The target is a restriction endonuclease domain-containing protein from unclassified bacteria.

Target sequence: MRLVRAARSQYAASGYTRIFADLPGERPPRSLHLPGFSPSRPDLTGRDPANRLLVVEVETCDTLDLEETARQWQLFRAYADNCGGEFHLVVPEECRDRATEILDRLSLRVDRLLSFPLAEA

Starting nanobody, numbered sequentially along the chain: QVQLQESGGGLVQAGGSLRLSCAASGTLGGNYVFGWYRQAPGKEREFVAAIFRGGSTNYADSVKGRFTISRDNAKNTVYLQMNSLKPEDTAVYYCAVTDNDGDGETSSEYWGQGTQVTVSS

Structure prediction before any mutation:
């Protein structure tokens, strides 16, 4: 997925380490578990220079409104909070405003919202 | 190594109250979550309540408004206050602690032996 690759490259360039990403030829993140939540696998995890956990979920414009997506965001937010880490959301630039509206409806904070243009073949 | 001991179970009339306690001994990491689970005869173990490092809580829908989880960090003890008890609450109640290293690669899960709660109609 091009957005996962773009995010991975940006985090690596910013000094993040131990990056696991759901990309061909890479070790994907493991499923995250927290009591009272269904387990789910994020698209990317890593460590910042202060060794704090980073959890990253990448969406498409089509996945933003799914109930499963909201459940994943709630799990990843809670998991990051419990570990003293950060939860980042990555979306296509075209639906950034819609992602913000959904976060507001869910009363869900992300530590960073990244957006990238959709790449053309 | 962590050991957990539940107490406070017993027989109570419907509409009554009980307070369960779970004392933890041993060394806990900084990223632990206490939870209560229950298992009725012939049924799968189900989530009841959890309290997270930052003090936020999560409850199963079936107990919201009737049960309250709380923690005494000085005593390494977590409590479950159970009010308005129903016969459907009859189960063995288990305390559990999840102690994560934060990256999802490993987690340690520690369970108590359980305490019986029986609610008579």
């Amino acid at each position: 997925m091009r957005l996962v690759r773009a995010a991975r490259s940006q985090y690596a360039a910013s000094g993040y380490t131990r990056i696991f990403a759901d990309l061909p030829g890479e070790r994907p993140p493991r499923s995250l578990h927290l009591p009272g939540f269904s387990p789910s696998r994020p698209d990317l995890t890593g460590r910042d220079p202060a060794n704090r956990l980073l959890v990253v979920e990448v969406e498409t414009c089509d996945t933003l409104d799914l109930e499963e997506t909201a459940r994943q965001w709630q799990l990843f937010r809670a998991y990051a909070d419990n570990c003293g880490g950060e939860f980042h959301l990555v979306v296509p630039e075209e639906c950034r405003d819609r992602a913000t509206e959904i976060l507001d409806r869910l009363s869900l904070r992300v530590d960073r919202l990244l957006s990238f243009p959709l790449a053309e073949a | 190594q962590v050991q957990l001991q539940e107490s406070g179970g017993g027989l109570v009339q419907a509409g009554g109250s009980l307070r369960l306690s779970c004392a933890a001994s041993g060394t806990l990491g900084g990223n632990y979550v206490f939870g209560w689970y229950r298992q009725a005869p012939g049924k799968e173990r189900e989530f009841v309540a959890a309290i997270f490092r930052g003090g936020s809580t999560n409850y199963a829908d079936s107990v919201k408004g009737r049960f309250t989880i709380s923690r005494d960090n000085a005593k390494n003890t977590v409590y479950l206050q159970m009010n308005s008890l129903k016969p459907e609450d009859t189960a063995v109640y288990y305390c559990a602690v999840t102690d994560n290293d934060g990256d999802g690669e490993t987690s340690s899960e520690y369970w108590g032996q359980g305490t019986q709660v029986t609610v008579s109609s």

Everything said here about structures and binding is computed rather than measured.

## Design 1: N58Y

The binder's N58, in CDR2, grazes the target loop at P35, G36 and F37. What does a tyrosine do here?

Result: Predicted binding is reduced relative to the parent, the best design so far. No reliable pose emerges, so contacts cannot explain why.

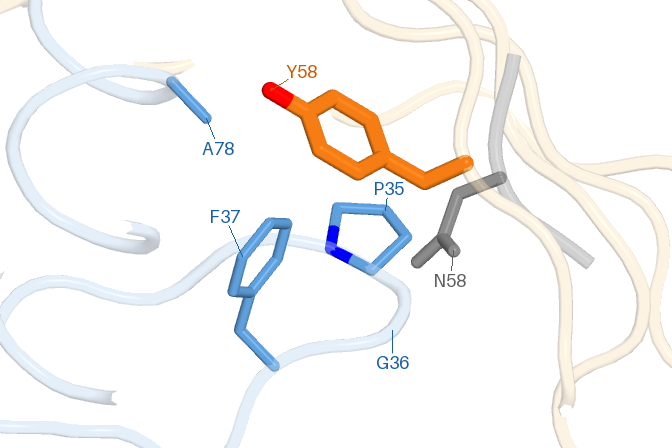
N58Y near target P35, G36 and F37, with the old side chain gray, the new one orange and target residues blue. Throughout, dashed lines are the polar contacts of just the one model drawn; the text follows the consensus of the predictions, so the two can differ.

## Design 2: R53H+T98I

R53 in CDR2 hydrogen-bonds to N82 on a target helix, while T98 in CDR3 brushes the target's P35. How do histidine and isoleucine fare?

Result: The pair is predicted to weaken binding, and the pose is uncertain. Histidine may be too short to replace arginine's bond to the N82 backbone, but T98I could also be responsible.

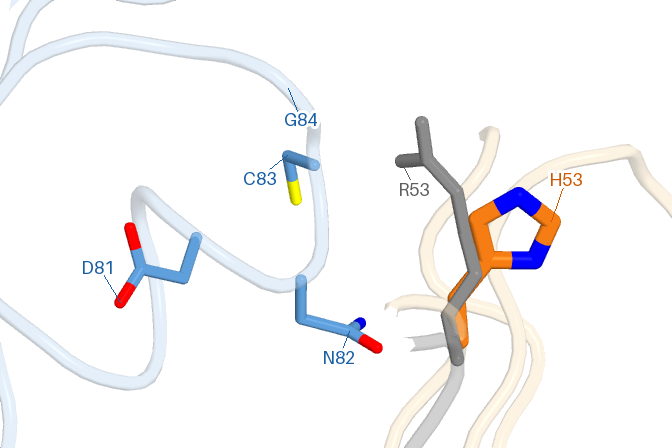
R53H beside target D81, N82 and C83.

## Design 3: N100K

N100 in CDR3 lightly touches the target's H33 and Y79. Does lysine suit this spot?

Result: The mutation is predicted to be harmful. There is no dependable pose, but a long, positive side chain may fit poorly beside these rings.

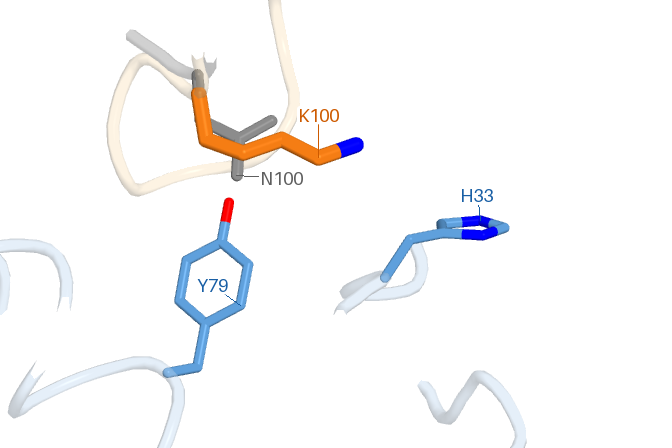
N100K with target H33 and Y79.

## Design 4: D101T

D101 in CDR3 makes a backbone hydrogen bond to R47 on a target strand. What happens with threonine?

Result: Predicted binding is about unchanged, and the parent stays. T101 only grazes R47, suggesting that the bond and the negative charge contribute little.

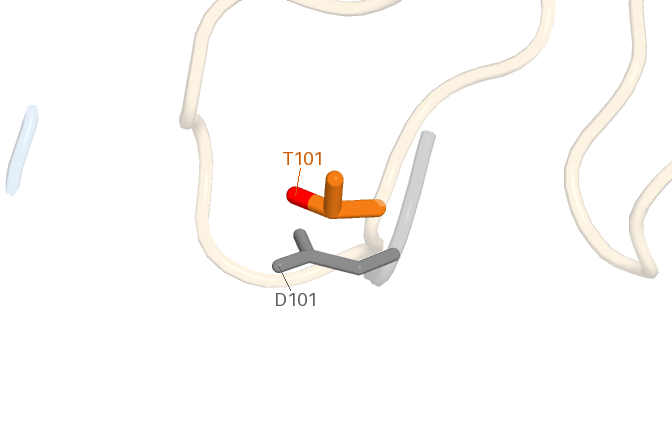
D101T, with no target residue close enough to be drawn.

## Design 5: A50W+F52V+D103L+E105Y

In CDR2, A50 skims the target's P35 and F52 rests against its L34. In CDR3, D103 forms a salt bridge with target R18, and E105 brushes target R30. What comes of making this set more hydrophobic?

Result: Predicted binding is reduced, with no trustworthy pose. Removing two acids near target arginines may contribute, though no mutation can be singled out.

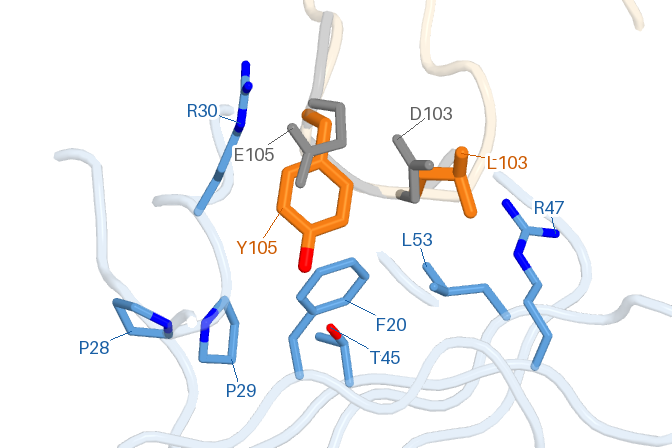
D103L+E105Y near target R30, R47 and L53.

## Design 6: N31V+N58Q+D101E+G102S

N31 in CDR1 bonds through its backbone to the target's N82 and lies against C83. N58 grazes the target's P35 loop, D101 bonds to its R47, and G102 skims its R47, L53, Y79 and C83. How does the interface respond?

Result: These mutations are predicted to weaken binding. Without a credible pose, the cause remains open.

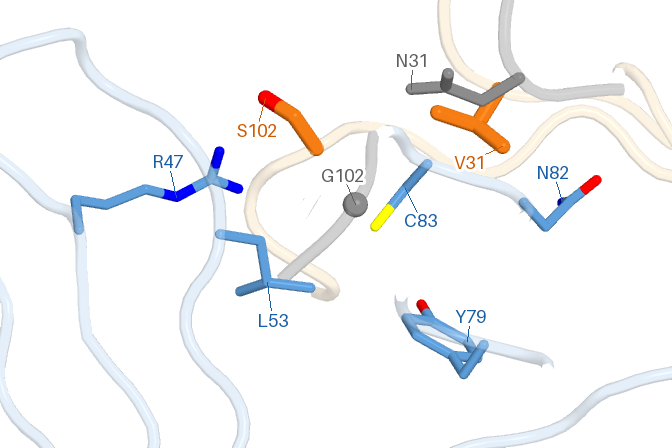
N31V+G102S among target R47, Y79, N82 and C83.

## Design 7: V33I+N58Y+G102K

V33 in CDR1 sits against the target's P35, while N58 and G102 make only glancing contacts. What do three larger side chains do?

Result: The combination is predicted to be harmful and gives no settled pose. N58Y alone already hurts this parent, so little can be said about the others.

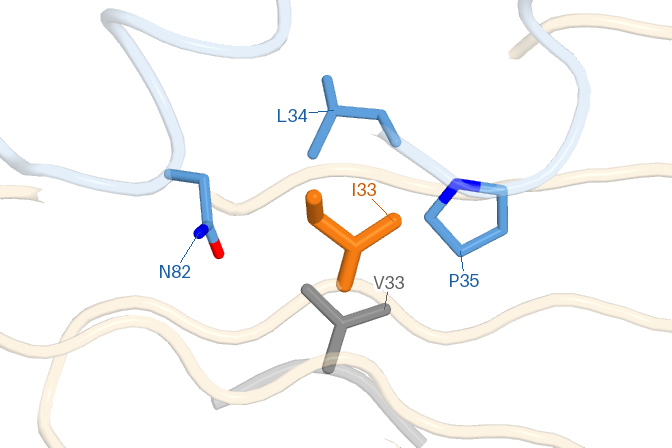
V33I beside target L34, P35 and N82.

## Design 8: A50I+R53H+D101N+G102Y

R53 and D101 hydrogen-bond to the target's N82 and R47 respectively, while A50 and G102 hardly reach the target. What follows from replacing all four?

Result: Predicted binding is reduced, and the pose is unreliable. R53H appears in a second weakened design, which makes it a suspect without isolating it.

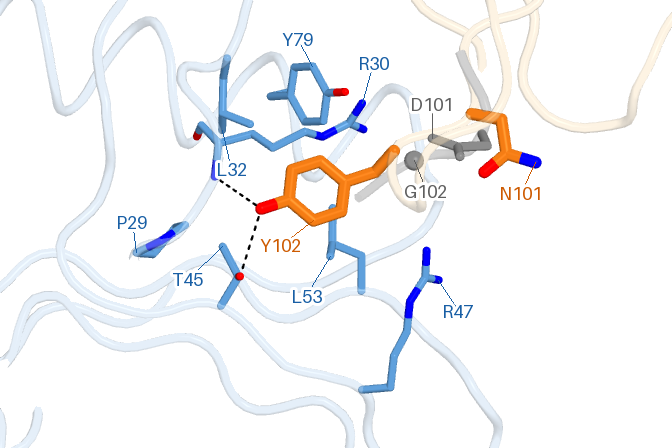
G102Y+D101N near target R30, R47, L53 and Y79.

## Design 9: V33Y+G102N

V33 leans on the target's P35, and G102 lies loosely near its R47 and Y79. How do tyrosine and asparagine compare?

Result: The pair is predicted to be harmless, with no clear gain, and is not carried forward. Y33 covers target L34 and P35, while N102 grazes target R47 and N51. The binder's F52 adds contacts with P35 and F37, and its N58 bonds to the P35 backbone, but D101 loses its bond to R47. The rearranged interface appears about as good as the old one.

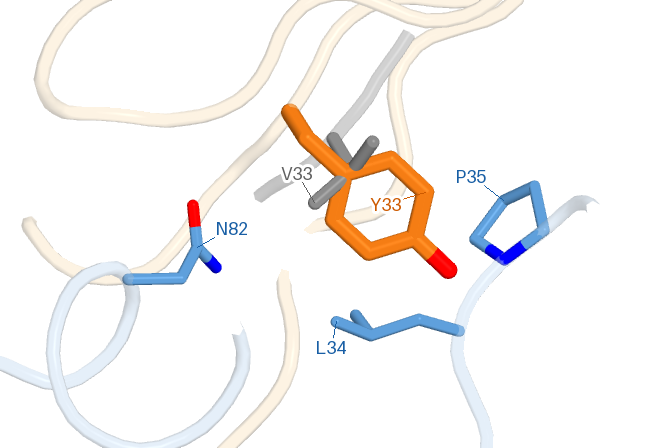
V33Y beside target L34, P35 and N82.

## Design 10: V33T+N58S

V33 contacts the target's P35, and N58 brushes the same loop. What is the effect of two small hydroxyl side chains?

Result: They are predicted to weaken binding, leaving no convincing pose. Position 33 may need a less polar surface against the proline, although N58S could matter too.

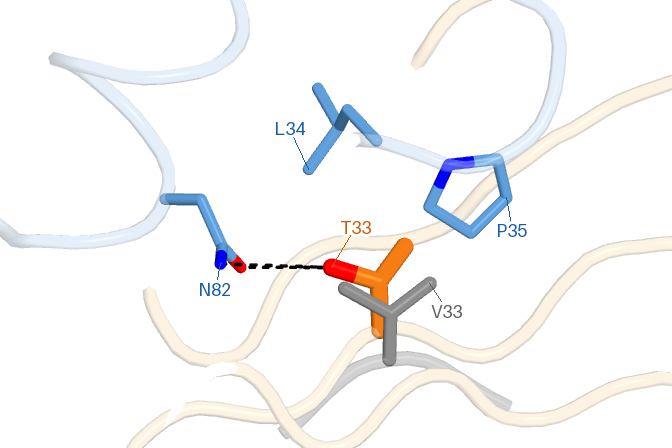
V33T beside target L34, P35 and N82.

## Design 11: N31V+N100S+G102R+D103E

N31 contacts the target's N82 and C83, N100 and G102 skim its Y79, and D103 pairs with its R18. How does this combination fare?

Result: Predicted binding is reduced. The pose is too uncertain to assign a cause, though an arginine at 102 might be repelled by the target's R47.

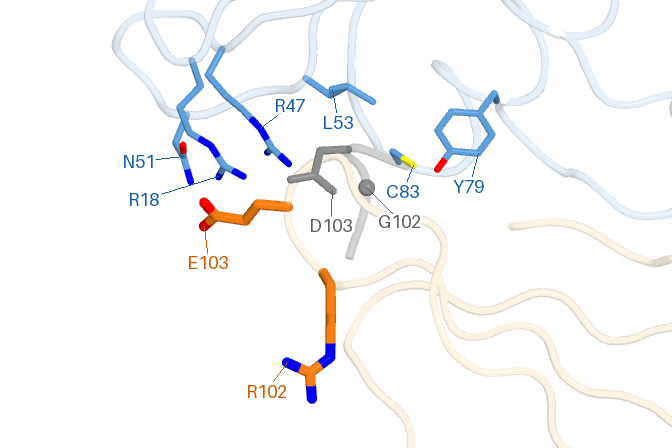
D103E+G102R laid onto the parent's pose, near target R18, R47 and Y79.

## Design 12: F52Y+D103Q

F52 rests on the target's L34, and D103 makes the salt bridge with its R18. What happens when one gains a hydroxyl and the other loses its charge?

Result: Predicted binding is improved, and this design becomes the parent. Y52 keeps the L34 contact and hydrogen-bonds to the target's P35 backbone. Q103 gives up R18 but lies along target R47 and hydrogen-bonds to it. The binder's T98 also settles against P35, and its G102 backbone bonds to R47. These additions plausibly outweigh the lost salt bridge, with the credit shared.

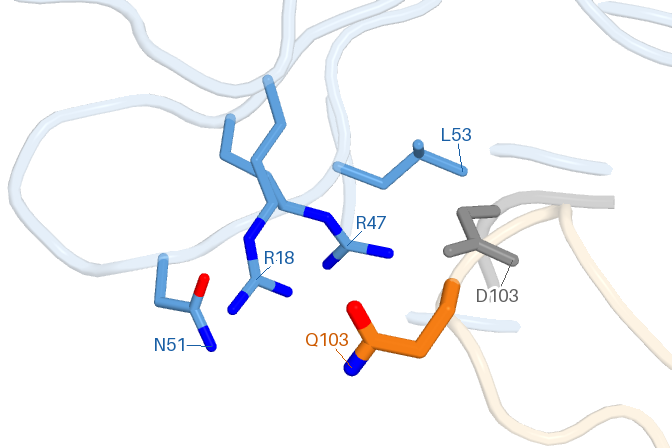
D103Q among target R18, R47, N51 and L53.

## Design 13: Y52L+N100D+G102I+G104T

Y52 engages the target's L34 and P35, and the G102 backbone bonds to its R47. N100 grazes target H33, L34 and Y79, while G104 grazes R30, L32 and Y79. What does this reworking of CDR2 and CDR3 bring?

Result: It is predicted to strengthen binding, and all four mutations are carried forward. D100 forms a salt bridge with target R30 and hydrogen-bonds to Y79 and the H33 backbone. I102 nestles against target R30, L32, L53 and Y79, also bonding to Y79 through its backbone. L52 now contacts target N82, while T104 has no lasting contact.

Elsewhere, the binder's Y32, N58 and E105 gain polar links to target N82, P35 and R27 respectively, and T98 leaves P35. The likeliest benefit is a short acid satisfying polar groups beside an isoleucine covering a hydrophobic patch, though neither is tested alone.

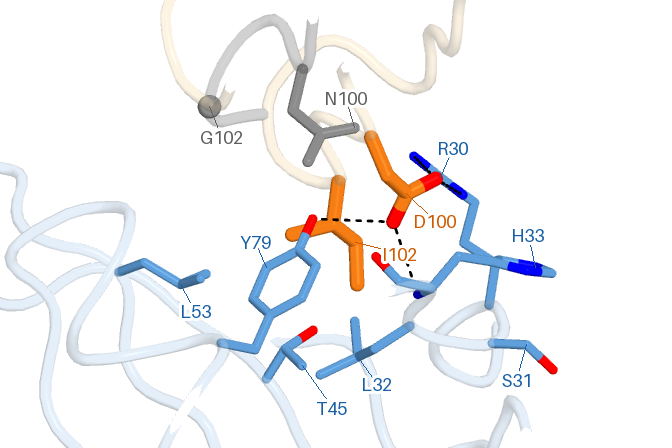
G102I+N100D with target R30, L32, H33, L53 and Y79, the old binder laid onto the new pose.

## Design 14: N58D+D100L

N58 bonds to the target's P35 backbone, and D100 links its R30, H33 and Y79. What if position 58 becomes acidic and 100 hydrophobic?

Result: Predicted binding is sharply reduced, with no reliable pose, and the parent stays. Leucine cannot make D100's side-chain bonds, and aspartate cannot donate a hydrogen bond to a backbone carbonyl as asparagine can. Either loss could be responsible.

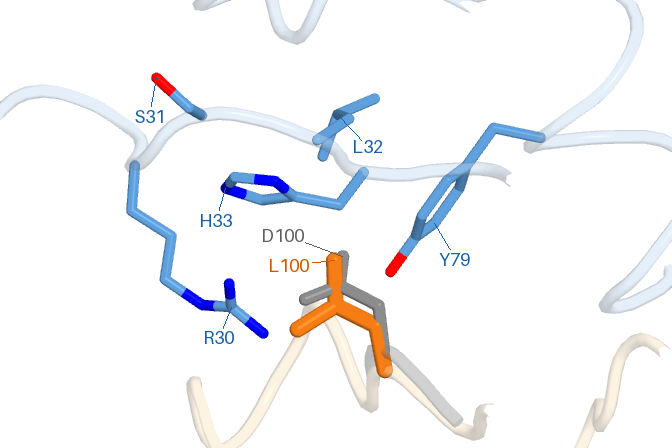
D100L laid onto the parent's pose, beside target R30, H33 and Y79.

## Design 15: Q103D+E105G+S107I

In this parent, Q103 lies against the target's R47 and L53, E105 pairs with its R27, and S107 in CDR3 makes no consistent contact. How do these three mutations play out?

Result: Together they are predicted to be helpful, giving a new parent. The restored D103 forms salt bridges with target R18 and R47, and I107 rests on target H33. G105 merely brushes R30, and I102 loses its Y79 contacts. An acid between two arginines and added hydrophobic contact probably outweigh those losses.

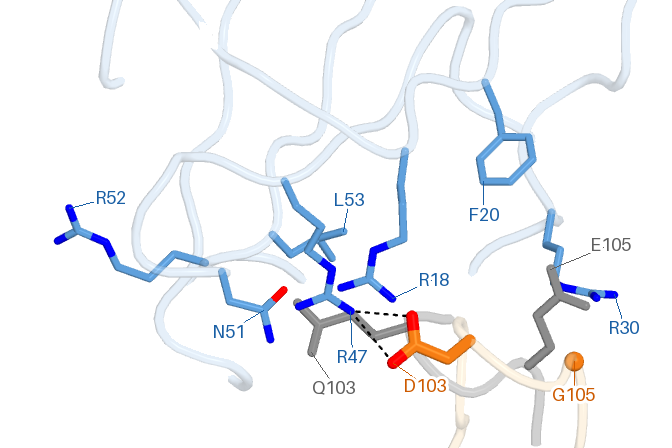
Q103D+E105G near target R18, R30 and R47.

## Design 16: N58Y

N58 now hydrogen-bonds to the backbone of the target's P35 and G36. What does tyrosine do in this parent?

Result: It is predicted to strengthen binding and is kept. Y58 retains a bond to the P35 backbone and sets its ring against P35 and F37, while the binder's D100 gains a bond to target H33. The same mutation is predicted to be harmful in design 1, so the intervening changes probably position the ring where it can help.

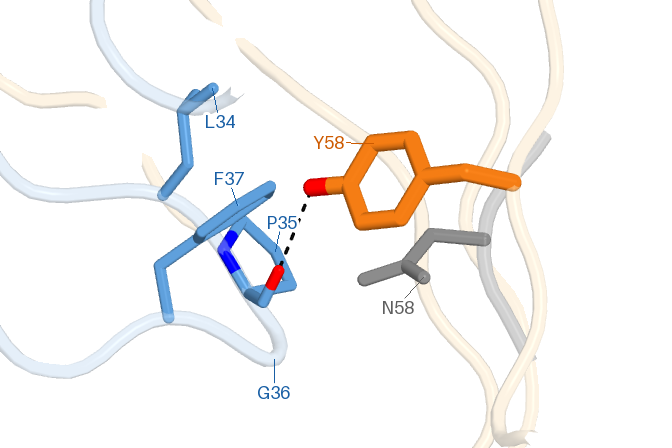
N58Y against target L34, P35, G36 and F37.

## What this target wants

Design 16 is the best overall, with a confidently modelled interface and far better predicted binding than the start. It carries F52L+N58Y+N100D+G102I+G104T+E105G+S107I.

Final sequence: QVQLQESGGGLVQAGGSLRLSCAASGTLGGNYVFGWYRQAPGKEREFVAAILRGGSTYYADSVKGRFTISRDNAKNTVYLQMNSLKPEDTAVYYCAVTDDDIDTGTISEYWGQGTQVTVSS

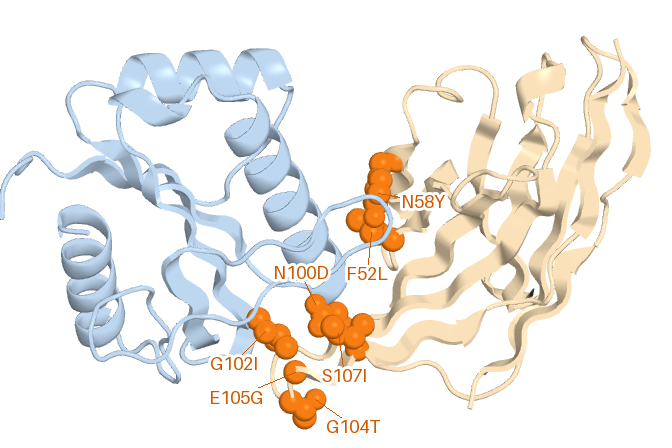
The final complex, with the target pale blue, the binder pale orange and side chains that differ from the start as orange spheres.

The predictions favor hydrophobic cover for the target's P35 loop, supplied by the binder's V33, framework F47, T98 and, once the rest is in place, Y58. On the target helix, they favor hydrogen bonds to N82 from N31, R53 and the Y32 backbone, with L52 against A78 and N82.

In CDR3 they favor alternating chemistry: a short acid at 100 bonding to target H33 and Y79, isoleucine at 102 against L32 and L53, an acid at 103 between R18 and R47, and a hydrophobic side chain at 107 on H33.

They argue against lysine at 100 and, less firmly because other mutations are present, against leucine there, histidine at 53, valine at 31 and positive charge at 102. Most of these preferences come from combinations, and position 58 shows that a side chain's predicted value can reverse with its parent.